Client: The target is an AAA family ATPase from Eubacteriales.

Target sequence: MTIYVSGRQSGKTTFLIRQSADTGAVIVAPTCQMARYIDSMARDLGLQIPPPVTVADWIRGLVRQPKDHDKTYLVDELQMALHQLNVKAATIDKNHEEMVRMFRAKETCCTRCSHRGVCQYKSEYLAAQTAVDEVSVRRPSKDDESIRSIRLHDIPWIEPVELKCTYFRQDTGAIR

Starting binder: QDPRPLRIEIVFDPEDGTVTVTVSGGGDSPVVRARARQPFDYSDSSAFRALREFLDRLLAAYAEYLRQQ

Structure prediction before any mutation:
């Protein structure tokens, strides 16, 4: 189990959506509205995920199903989930403190931008970044006649591709 | 003298509603410029189609070079 810690709008929910698509793990959201929002984000990203569930439905499902099942869960907004369950305090053994990790989103110009907390163009930037990350070309395999995709970032004679933003303003007072 | 790697620069201009793709590198590397007009459909934009077509041609030329070695 890993607990990711970061500020708001750091891409933690998007990270969980990608994990859910890759592994089939079910996202647990604090409210129905947030569950629907997560499902909508997955569609906007072109990813198929198991339907997200609420904390209430998650707990109800665990009580009705034996603990010996193959489903795994990804909890979004852990503090809200614990609050709904009337958890007032929790402890972590020092030997397990490695379960808590500082989440770092993939570095972009937005991480250094003075607009980063309030940018009206963030959703458009993220869509463009996704398009860059998904650039691929098809080529025949030399070993068999199959056709394979190669991503732009996997082409070794091409320098790493950077998505630049003309709205960028260098954050001269940044802490870090 | 070693050739420099191909550089691809992609510039997002949200106020103009455009994405510009520029391809450059050492020597006579091609330069590709295209614009997208739809902010949420970048993967099917003319800019990214031009980049994919350029990369397809480049990989095909490289594969032909390898077959002749």
């Amino acid at each position: 189990m890993t607990i990711y810690v970061s500020g708001r709008q750091s891409g933690k929910t998007t990270f969980l959506i990608r994990q859910s698509a890759d592994t089939g793990a079910v996202i647990v959201a604090p409210t129905c509205q947030m569950a629907r929002y997560i499902d909508s984000m997955a569609r906007d990203l072109g990813l198929q995920i198991p339907p997200p569930v609420t904390v209430a439905d998650w707990i109800r499902g665990l009580v009705r199903q034996p603990k010996d099942h193959d489903k795994t869960y990804l909890v979004d907004e852990l503090q809200m989930a614990l609050h709904q369950l009337n958890v007032k305090a929790a402890t972590i053994d020092k030997n397990h403190e490695e379960m808590v990790r500082m989440f770092r989103a993939k570095e972009t110009c937005c991480t250094r931008c003075s607009h980063r907390g309030v940018c009206q163009y963030k959703s458009e930037y993220l869509a463009a970044q996704t398009a860059v990350d998904e650039v691929s070309v098809r080529r025949p395999s030399k070993d068999d006649e199959s056709i394979r995709s190669i991503r732009l970032h996997d082409i070794p004679w091409i320098e790493p591709v950077e998505l630049k933003c003309t709205y960028f303003r260098q954050d001269t007072g940044a802490i870090r | 003298q070693d050739p420099r790697p191909l550089r691809i620069e992609i510039v997002f201009d949200p106020e103009d509603g455009t994405v510009t793709v520029t391809v450059s590198g050492g020597g006579d590397s091609p330069v590709v410029r295209a614009r997208a007009r739809q902010p949420f459909d970048y993967s099917d934009s003319s800019a990214f189609r031009a980049l994919r077509e350029f990369l397809d041609r480049l990989l095909a030329a490289y594969a032909e070079y390898l077959r002749q070695q």

Consultant: All structures and outcomes here are computed predictions, plausible but not verified by measurement.

Client: The first step changes the binder's loops, where P5 touches target E159, P14 meets target Y121, C165 and Y167, and S43 grazes target A131. Would P5→W, P14→V and S43→W strengthen the grip?

Consultant: No, the predicted grip weakens, and the starting design stays the baseline. The variant has no reliable placement, so its contacts are unknown. Losing two prolines may loosen the loops.

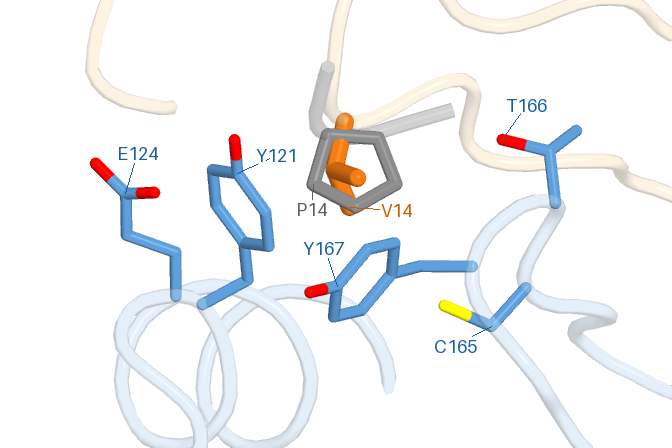
Binder P14→V near target Y121, C165 and Y167, with the old side chain gray, the new one orange and target residues blue. Each close-up shows one of several predicted models, with close polar atoms joined by dashes; the text goes by what most predictions agree on, which may be fewer bonds.

Client: Binder L6, in the first strand, pairs its backbone with target W157 and E159 and touches I158. In the second helix, L55 and D56 touch target V137, with L55 also reaching L152. Does the L6→R, L55→V, D56→M variant retain, exceed or fall short of baseline binding?

Consultant: It falls short in the prediction, with no clear bound arrangement. Replacing one leucine with a charge and shortening another could reduce hydrophobic contact.

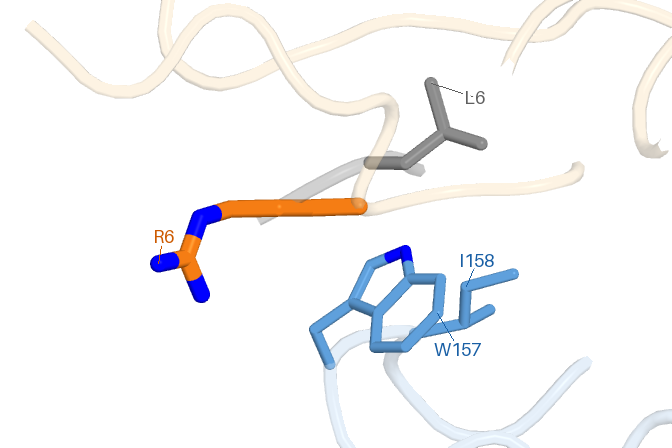
Binder L6→R beside target W157 and I158.

Client: Along that helix, F48 contacts target A131, V132 and V135, L51 meets target V135, and Y62 rests against target W157. True or false: F48→I, L51→H and Y62→G would boost affinity.

Consultant: False; predicted affinity goes down. The new contacts are uncertain, but removing two large aromatic rings may uncover nonpolar surface, and glycine tends to destabilize helices.

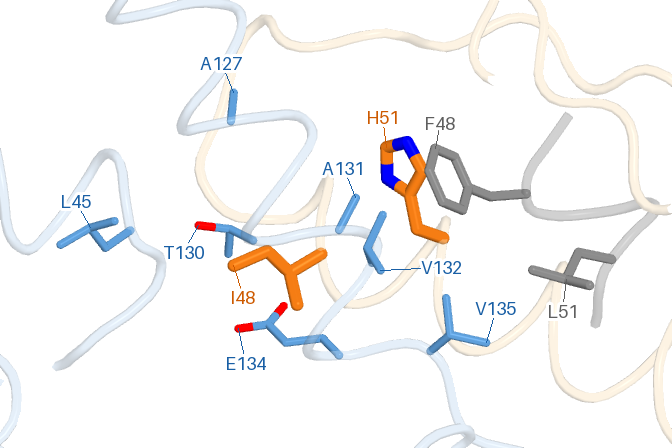
Binder F48→I and L51→H, overlaid on the baseline pose, near target A131, V132 and V135.

Client: Do L6→Q, beside target I158, P14→V, against target Y121, C165 and Y167, and L58→F, at a helix position skimming target W157, make a better binder?

Consultant: No, a worse one is predicted, without a dependable pose. P14→V appears in a second losing set, though the polar glutamine or bulkier phenylalanine could equally be responsible.

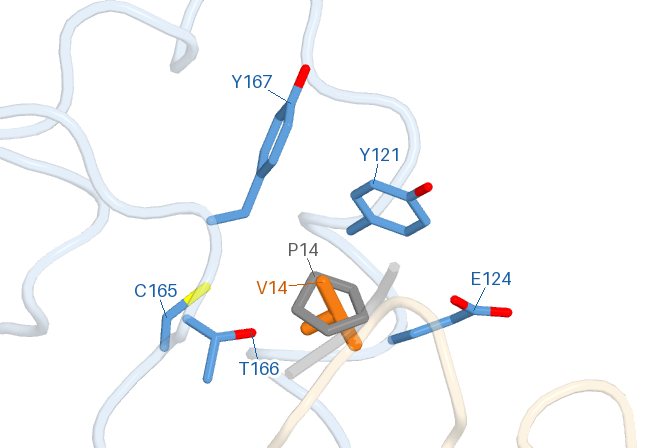
Binder P14→V among target Y121, C165 and Y167.

Client: Binder D13 ends the first strand and hydrogen-bonds to target T166. In the loops, E15 touches target Y121 and Y167, and Y42 covers target A127 and A128. Would D13→Y, E15→V and Y42→D tighten the hold?

Consultant: No, the modelled hold loosens and the placement is unclear. Aspartate is probably a poor cover for two alanines, and the bond to target T166 may be lost.

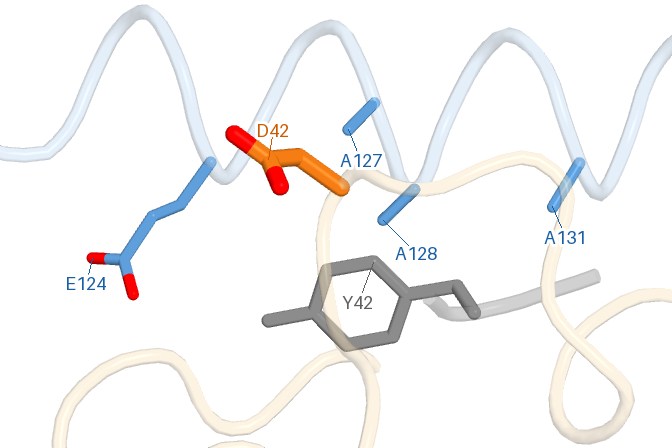
Binder Y42→D, superimposed on the baseline pose, near target A127 and A128.

Client: Binder I10 touches target V132, V161 and L163 and pairs its backbone with K164. Helix residues F48, L55 and L59 cover a patch including target V135, V137 and W157. How does I10→N with F48→E, L55→V and L59→D compare with the baseline?

Consultant: Its computed binding falls short. No trustworthy contacts emerge, but burying an amide and two acids against nonpolar side chains would likely be costly, since each must shed water.

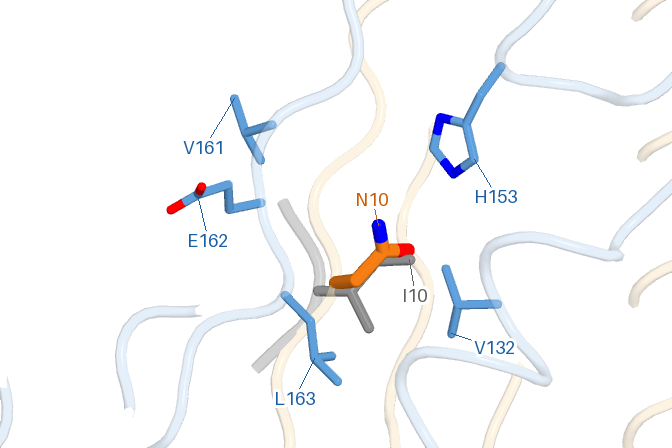
Binder I10→N facing target V132, V161 and L163.

Client: Binder F12 lies among target E124, Y125, L163 and C165, with backbone bonds to K164 and T166. F40, in the third strand, touches target E124, while L55 and D56 meet target V137. True or false: F12→S, F40→Y, L55→Y and D56→M would raise affinity.

Consultant: False; expected affinity drops sharply, and the binder finds no settled position. Serine could leave the space around the F12 ring empty, although its effect is not isolated.

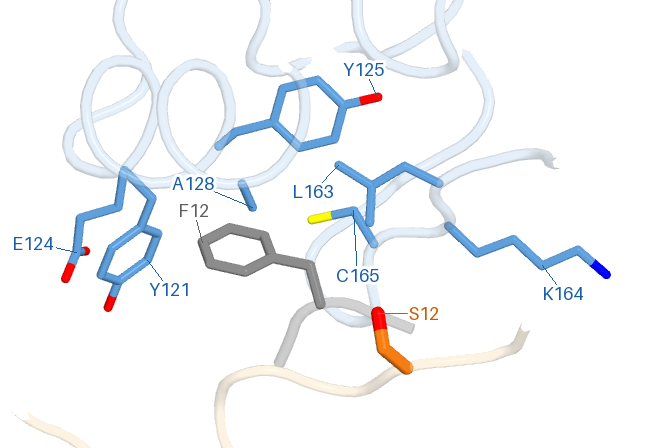
Binder F12→S, laid over the baseline pose, near target Y125, L163 and C165.

Client: Binder R7, in the first strand, forms a salt bridge with target E159. P14 sits against target Y121 and Y167, and P39, in the third strand, against target E124. Do R7→Y, P14→I and P39→L improve the binder?

Consultant: No, it is predicted to be worse, with an unresolved interface. Tyrosine cannot keep the salt bridge, and isoleucine may not preserve the turn at P14.

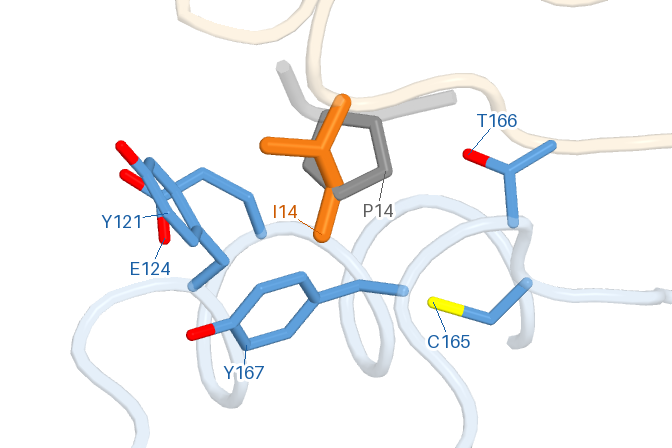
Binder P14→I beside target Y121, C165 and Y167.

Client: Would the grip strengthen with P5→H by target E159, F12→I by target Y125 and L163, E15→I by target Y121 and Y167, and L55→N by target V137 and L152?

Consultant: No, it weakens in the model, and no firm pose results. Branched isoleucine may fit poorly where a flat ring sits, while asparagine brings polarity to a greasy patch.

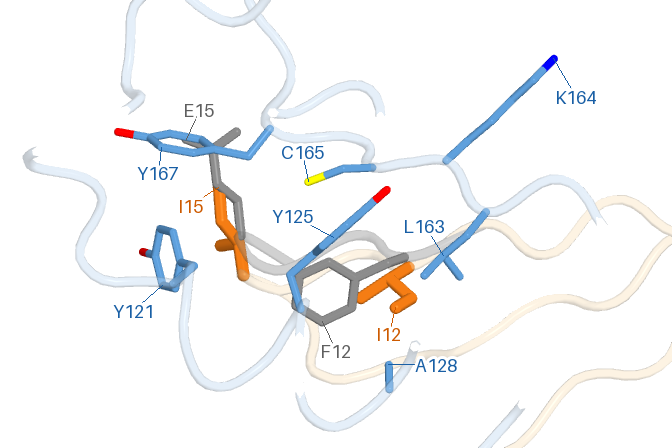
Binder F12→I and E15→I near target Y121, Y125, L163 and Y167.

Client: Binder L6 touches target I158, F12 and F40 share target E124, and Y42 covers target A127 and A128. Does L6→I with F12→Q, F40→Y and Y42→F match, beat or trail the baseline?

Consultant: It trails in predicted binding. Three replacements are conservative, making the polar F12→Q a natural suspect, but there are no reliable contacts to confirm that.

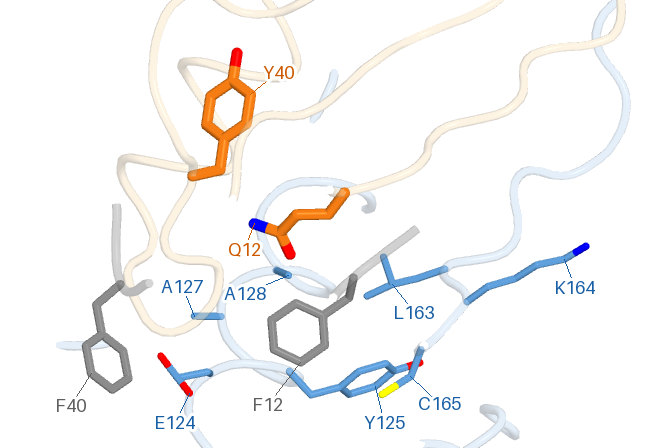
Binder F12→Q and F40→Y, overlaid on the baseline pose, near target E124, Y125 and L163.

Client: On the first strand, I8 touches target L152, I158 and V161, and I10 touches target V132, V161 and L163. On the helix, F48 meets target V135 and L55 target V137. True or false: I8→F, I10→M, F48→M and L55→W would boost affinity.

Consultant: False; computed affinity falls and the docking is uncertain. All four stay hydrophobic, which suggests that shape matters too: the new rings may crowd the interface.

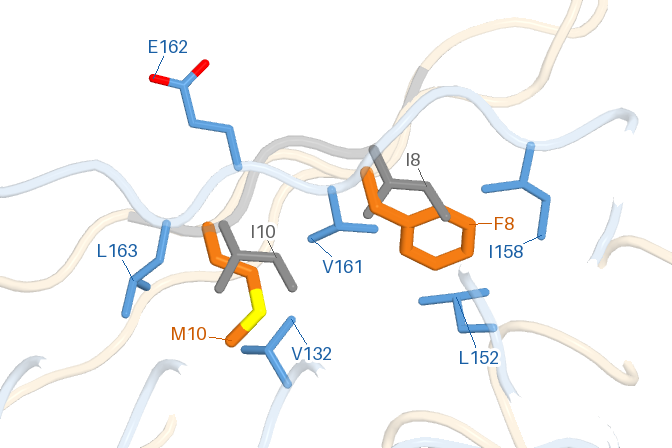
Binder I10→M and I8→F facing target V132, L152, I158 and V161.

Client: Binder V11, in the first strand, brushes target K164 and T166, D13 bonds to target T166, S43 grazes target A131, and L55 meets target V137 and L152. Do V11→P, D13→Y, S43→K and L55→A make a better binder?

Consultant: No, the prediction is a worse one, with no convincing placement. Proline may distort the pairing strand, and alanine offers much less packing surface than leucine.

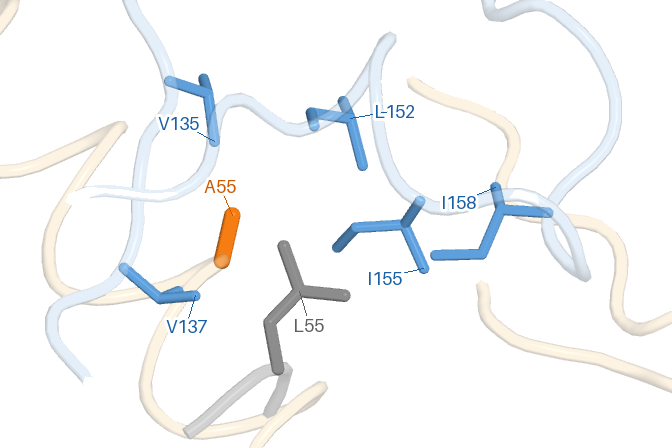
Binder L55→A, superimposed on the baseline pose, near target V135, V137 and L152.

Client: Binder F12 and D13 both hydrogen-bond to target T166, L55 contacts target V137, and L58 just reaches target W157. Would F12→Y, D13→P, L55→F and L58→I strengthen binding?

Consultant: No, modelled binding weakens, leaving the contacts in doubt. Proline could disturb the strand's end, so this step cannot show whether tyrosine alone is tolerated at binder position 12.

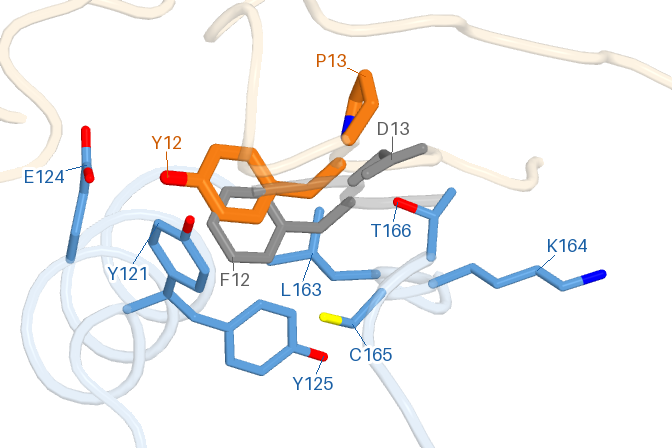
Binder F12→Y and D13→P beside target Y125, C165 and T166.

Client: Binder P5 touches target E159, L6 target I158, and Y62 target W157, while V11 brushes target K164. Does P5→K with L6→V, V11→D and Y62→V retain, exceed or fall short of baseline binding?

Consultant: It is expected to fall short, and its position is poorly defined. The smaller valines may uncover target W157 and I158, and aspartate generally suits strands poorly.

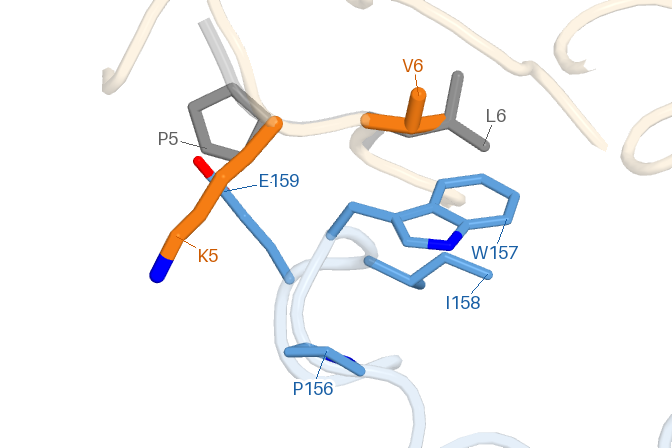
Binder L6→V and P5→K near target W157, I158 and E159.

Client: True or false: affinity would rise with I8→F against target I158 and V161, P14→Q against target Y121 and Y167, and F48→E against target V132 and V135.

Consultant: False; predicted affinity declines. Without a credible pose I can only infer that a charge beside valines, a looser loop or an oversized ring is unfavorable.

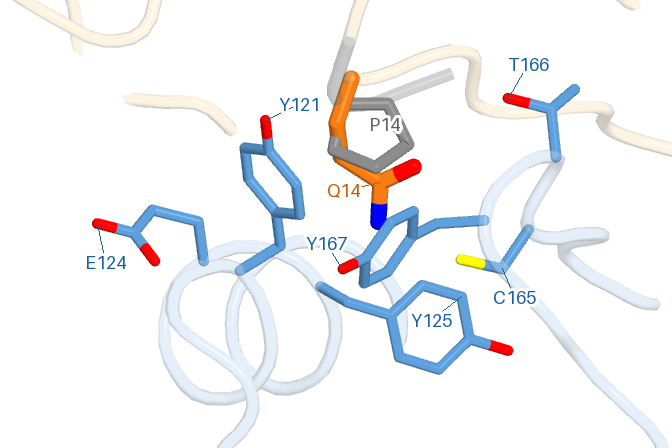
Binder P14→Q among target Y121, C165 and Y167.

Client: Binder L6 touches target I158, F12 meets target Y125 and L163, and helix residue R52 skims target V135, S136 and V137. Do L6→R, F12→I and R52→V improve the binder?

Consultant: No, it is predicted to be far worse, with no interpretable contacts. L6→R and F12→I each appear in milder losses, so disturbing both ends of the strand may compound the damage, though R52→V could contribute.

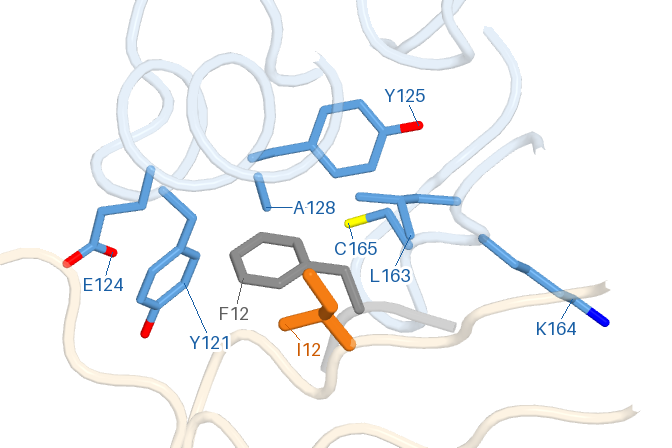
Binder F12→I near target Y125, L163 and C165.

Client: The baseline is still the starting design. Its first-strand E9 forms a salt bridge with target K164, S43 grazes target A131, and D56 touches target V137. Would E9→Q, S43→A and D56→E strengthen the grip?

Consultant: Yes, predicted binding strengthens greatly, and all three enter the baseline. Binder E56 rests on target V135 and hydrogen-bonds to the backbone of S136. Q9 only brushes target K164, and A43 has no lasting contact.

The binder also shifts: F12 gains target Y121, Y42 gains target E124 and F48 gains target A127, while I8 loses target L152 and V161, and E15 loses target Y121. Glutamate's extra carbon may give it the reach for the new bond, but any of the three replacements could drive the gain.

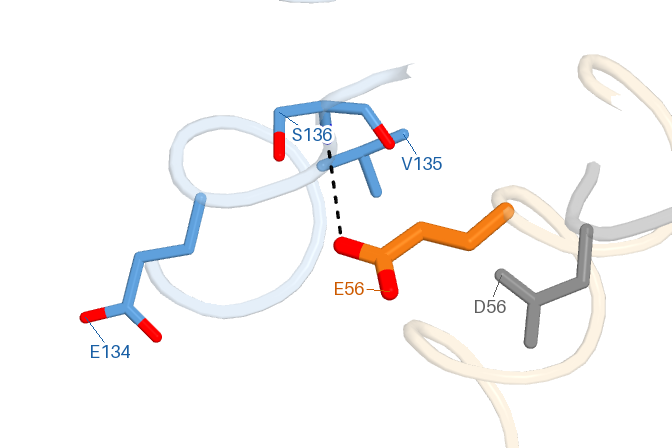
Binder D56→E near target E134, V135 and S136, with the old binder laid onto the new pose.

Client: In this baseline, P5 only brushes target W157 and E159. G17 in the second strand, P39 in the third and F54 in the second helix make no consistent target contact. Does P5→R with G17→R, P39→K and F54→Y retain, exceed or fall short of its binding?

Consultant: It exceeds it in the prediction, so all four are kept. Binder R5 lies against target W157 and hydrogen-bonds to the backbone of I158, while the other three still lack steady contacts. Binder L6 gains packing against target W157, F12 loses target Y121, and L59 loses target I155.

Arginine plausibly helps because its long side chain can lie along a ring and donate hydrogen bonds. The other replacements might act through charge or folding, which the contacts do not reveal.

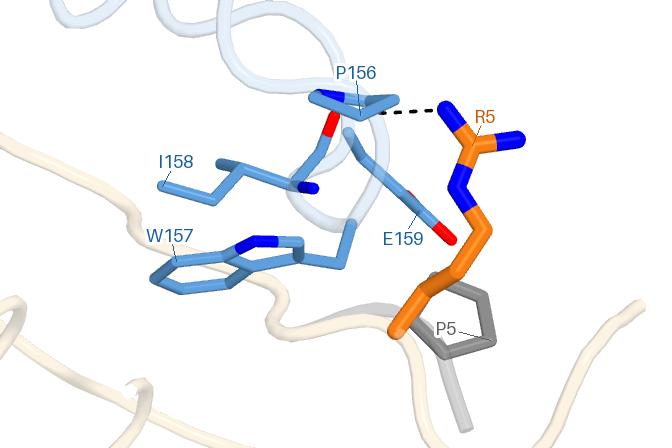
Binder P5→R beside target W157, I158 and E159.

Client: Which design is best overall?

Consultant: That one, predicted to bind far better than the start and with a confidently modelled interface. It carries P5→R, E9→Q, G17→R, P39→K, S43→A, F54→Y and D56→E.

Final binder: QDPRRLRIQIVFDPEDRTVTVTVSGGGDSPVVRARARQKFDYADSSAFRALREYLERLLAAYAEYLRQQ

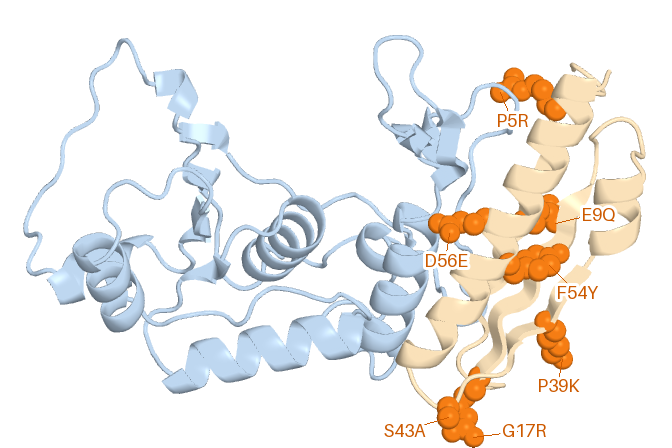
The whole final complex, with the target pale blue, the binder pale orange and side chains that differ from the start as orange spheres.

Client: What does this target want from a binder?

Consultant: The predictions favor a strand whose backbone pairs with target W157, E159, K164 and T166 through binder L6, I10 and F12. They favor aliphatic side chains at binder positions 6, 8 and 10, phenylalanine at 12 against target Y125 and L163, and proline at 14 by target Y121 and Y167. Binder R7 adds a salt bridge to target E159, and D13 a hydrogen bond to target T166.

On the helix, they favor nonpolar cover: F48 over target A127 and A128, L55 on target V135, and L59, Y62, A63 and L66 around target W157. Long polar side chains at binder positions 5 and 56 reach the target's backbone, while the salt bridge to target K164 appears dispensable.

They disfavor charging, shrinking or enlarging the hydrophobic contact residues, and putting proline into the pairing strand. Since every step combines replacements, these preferences at individual positions remain inferences.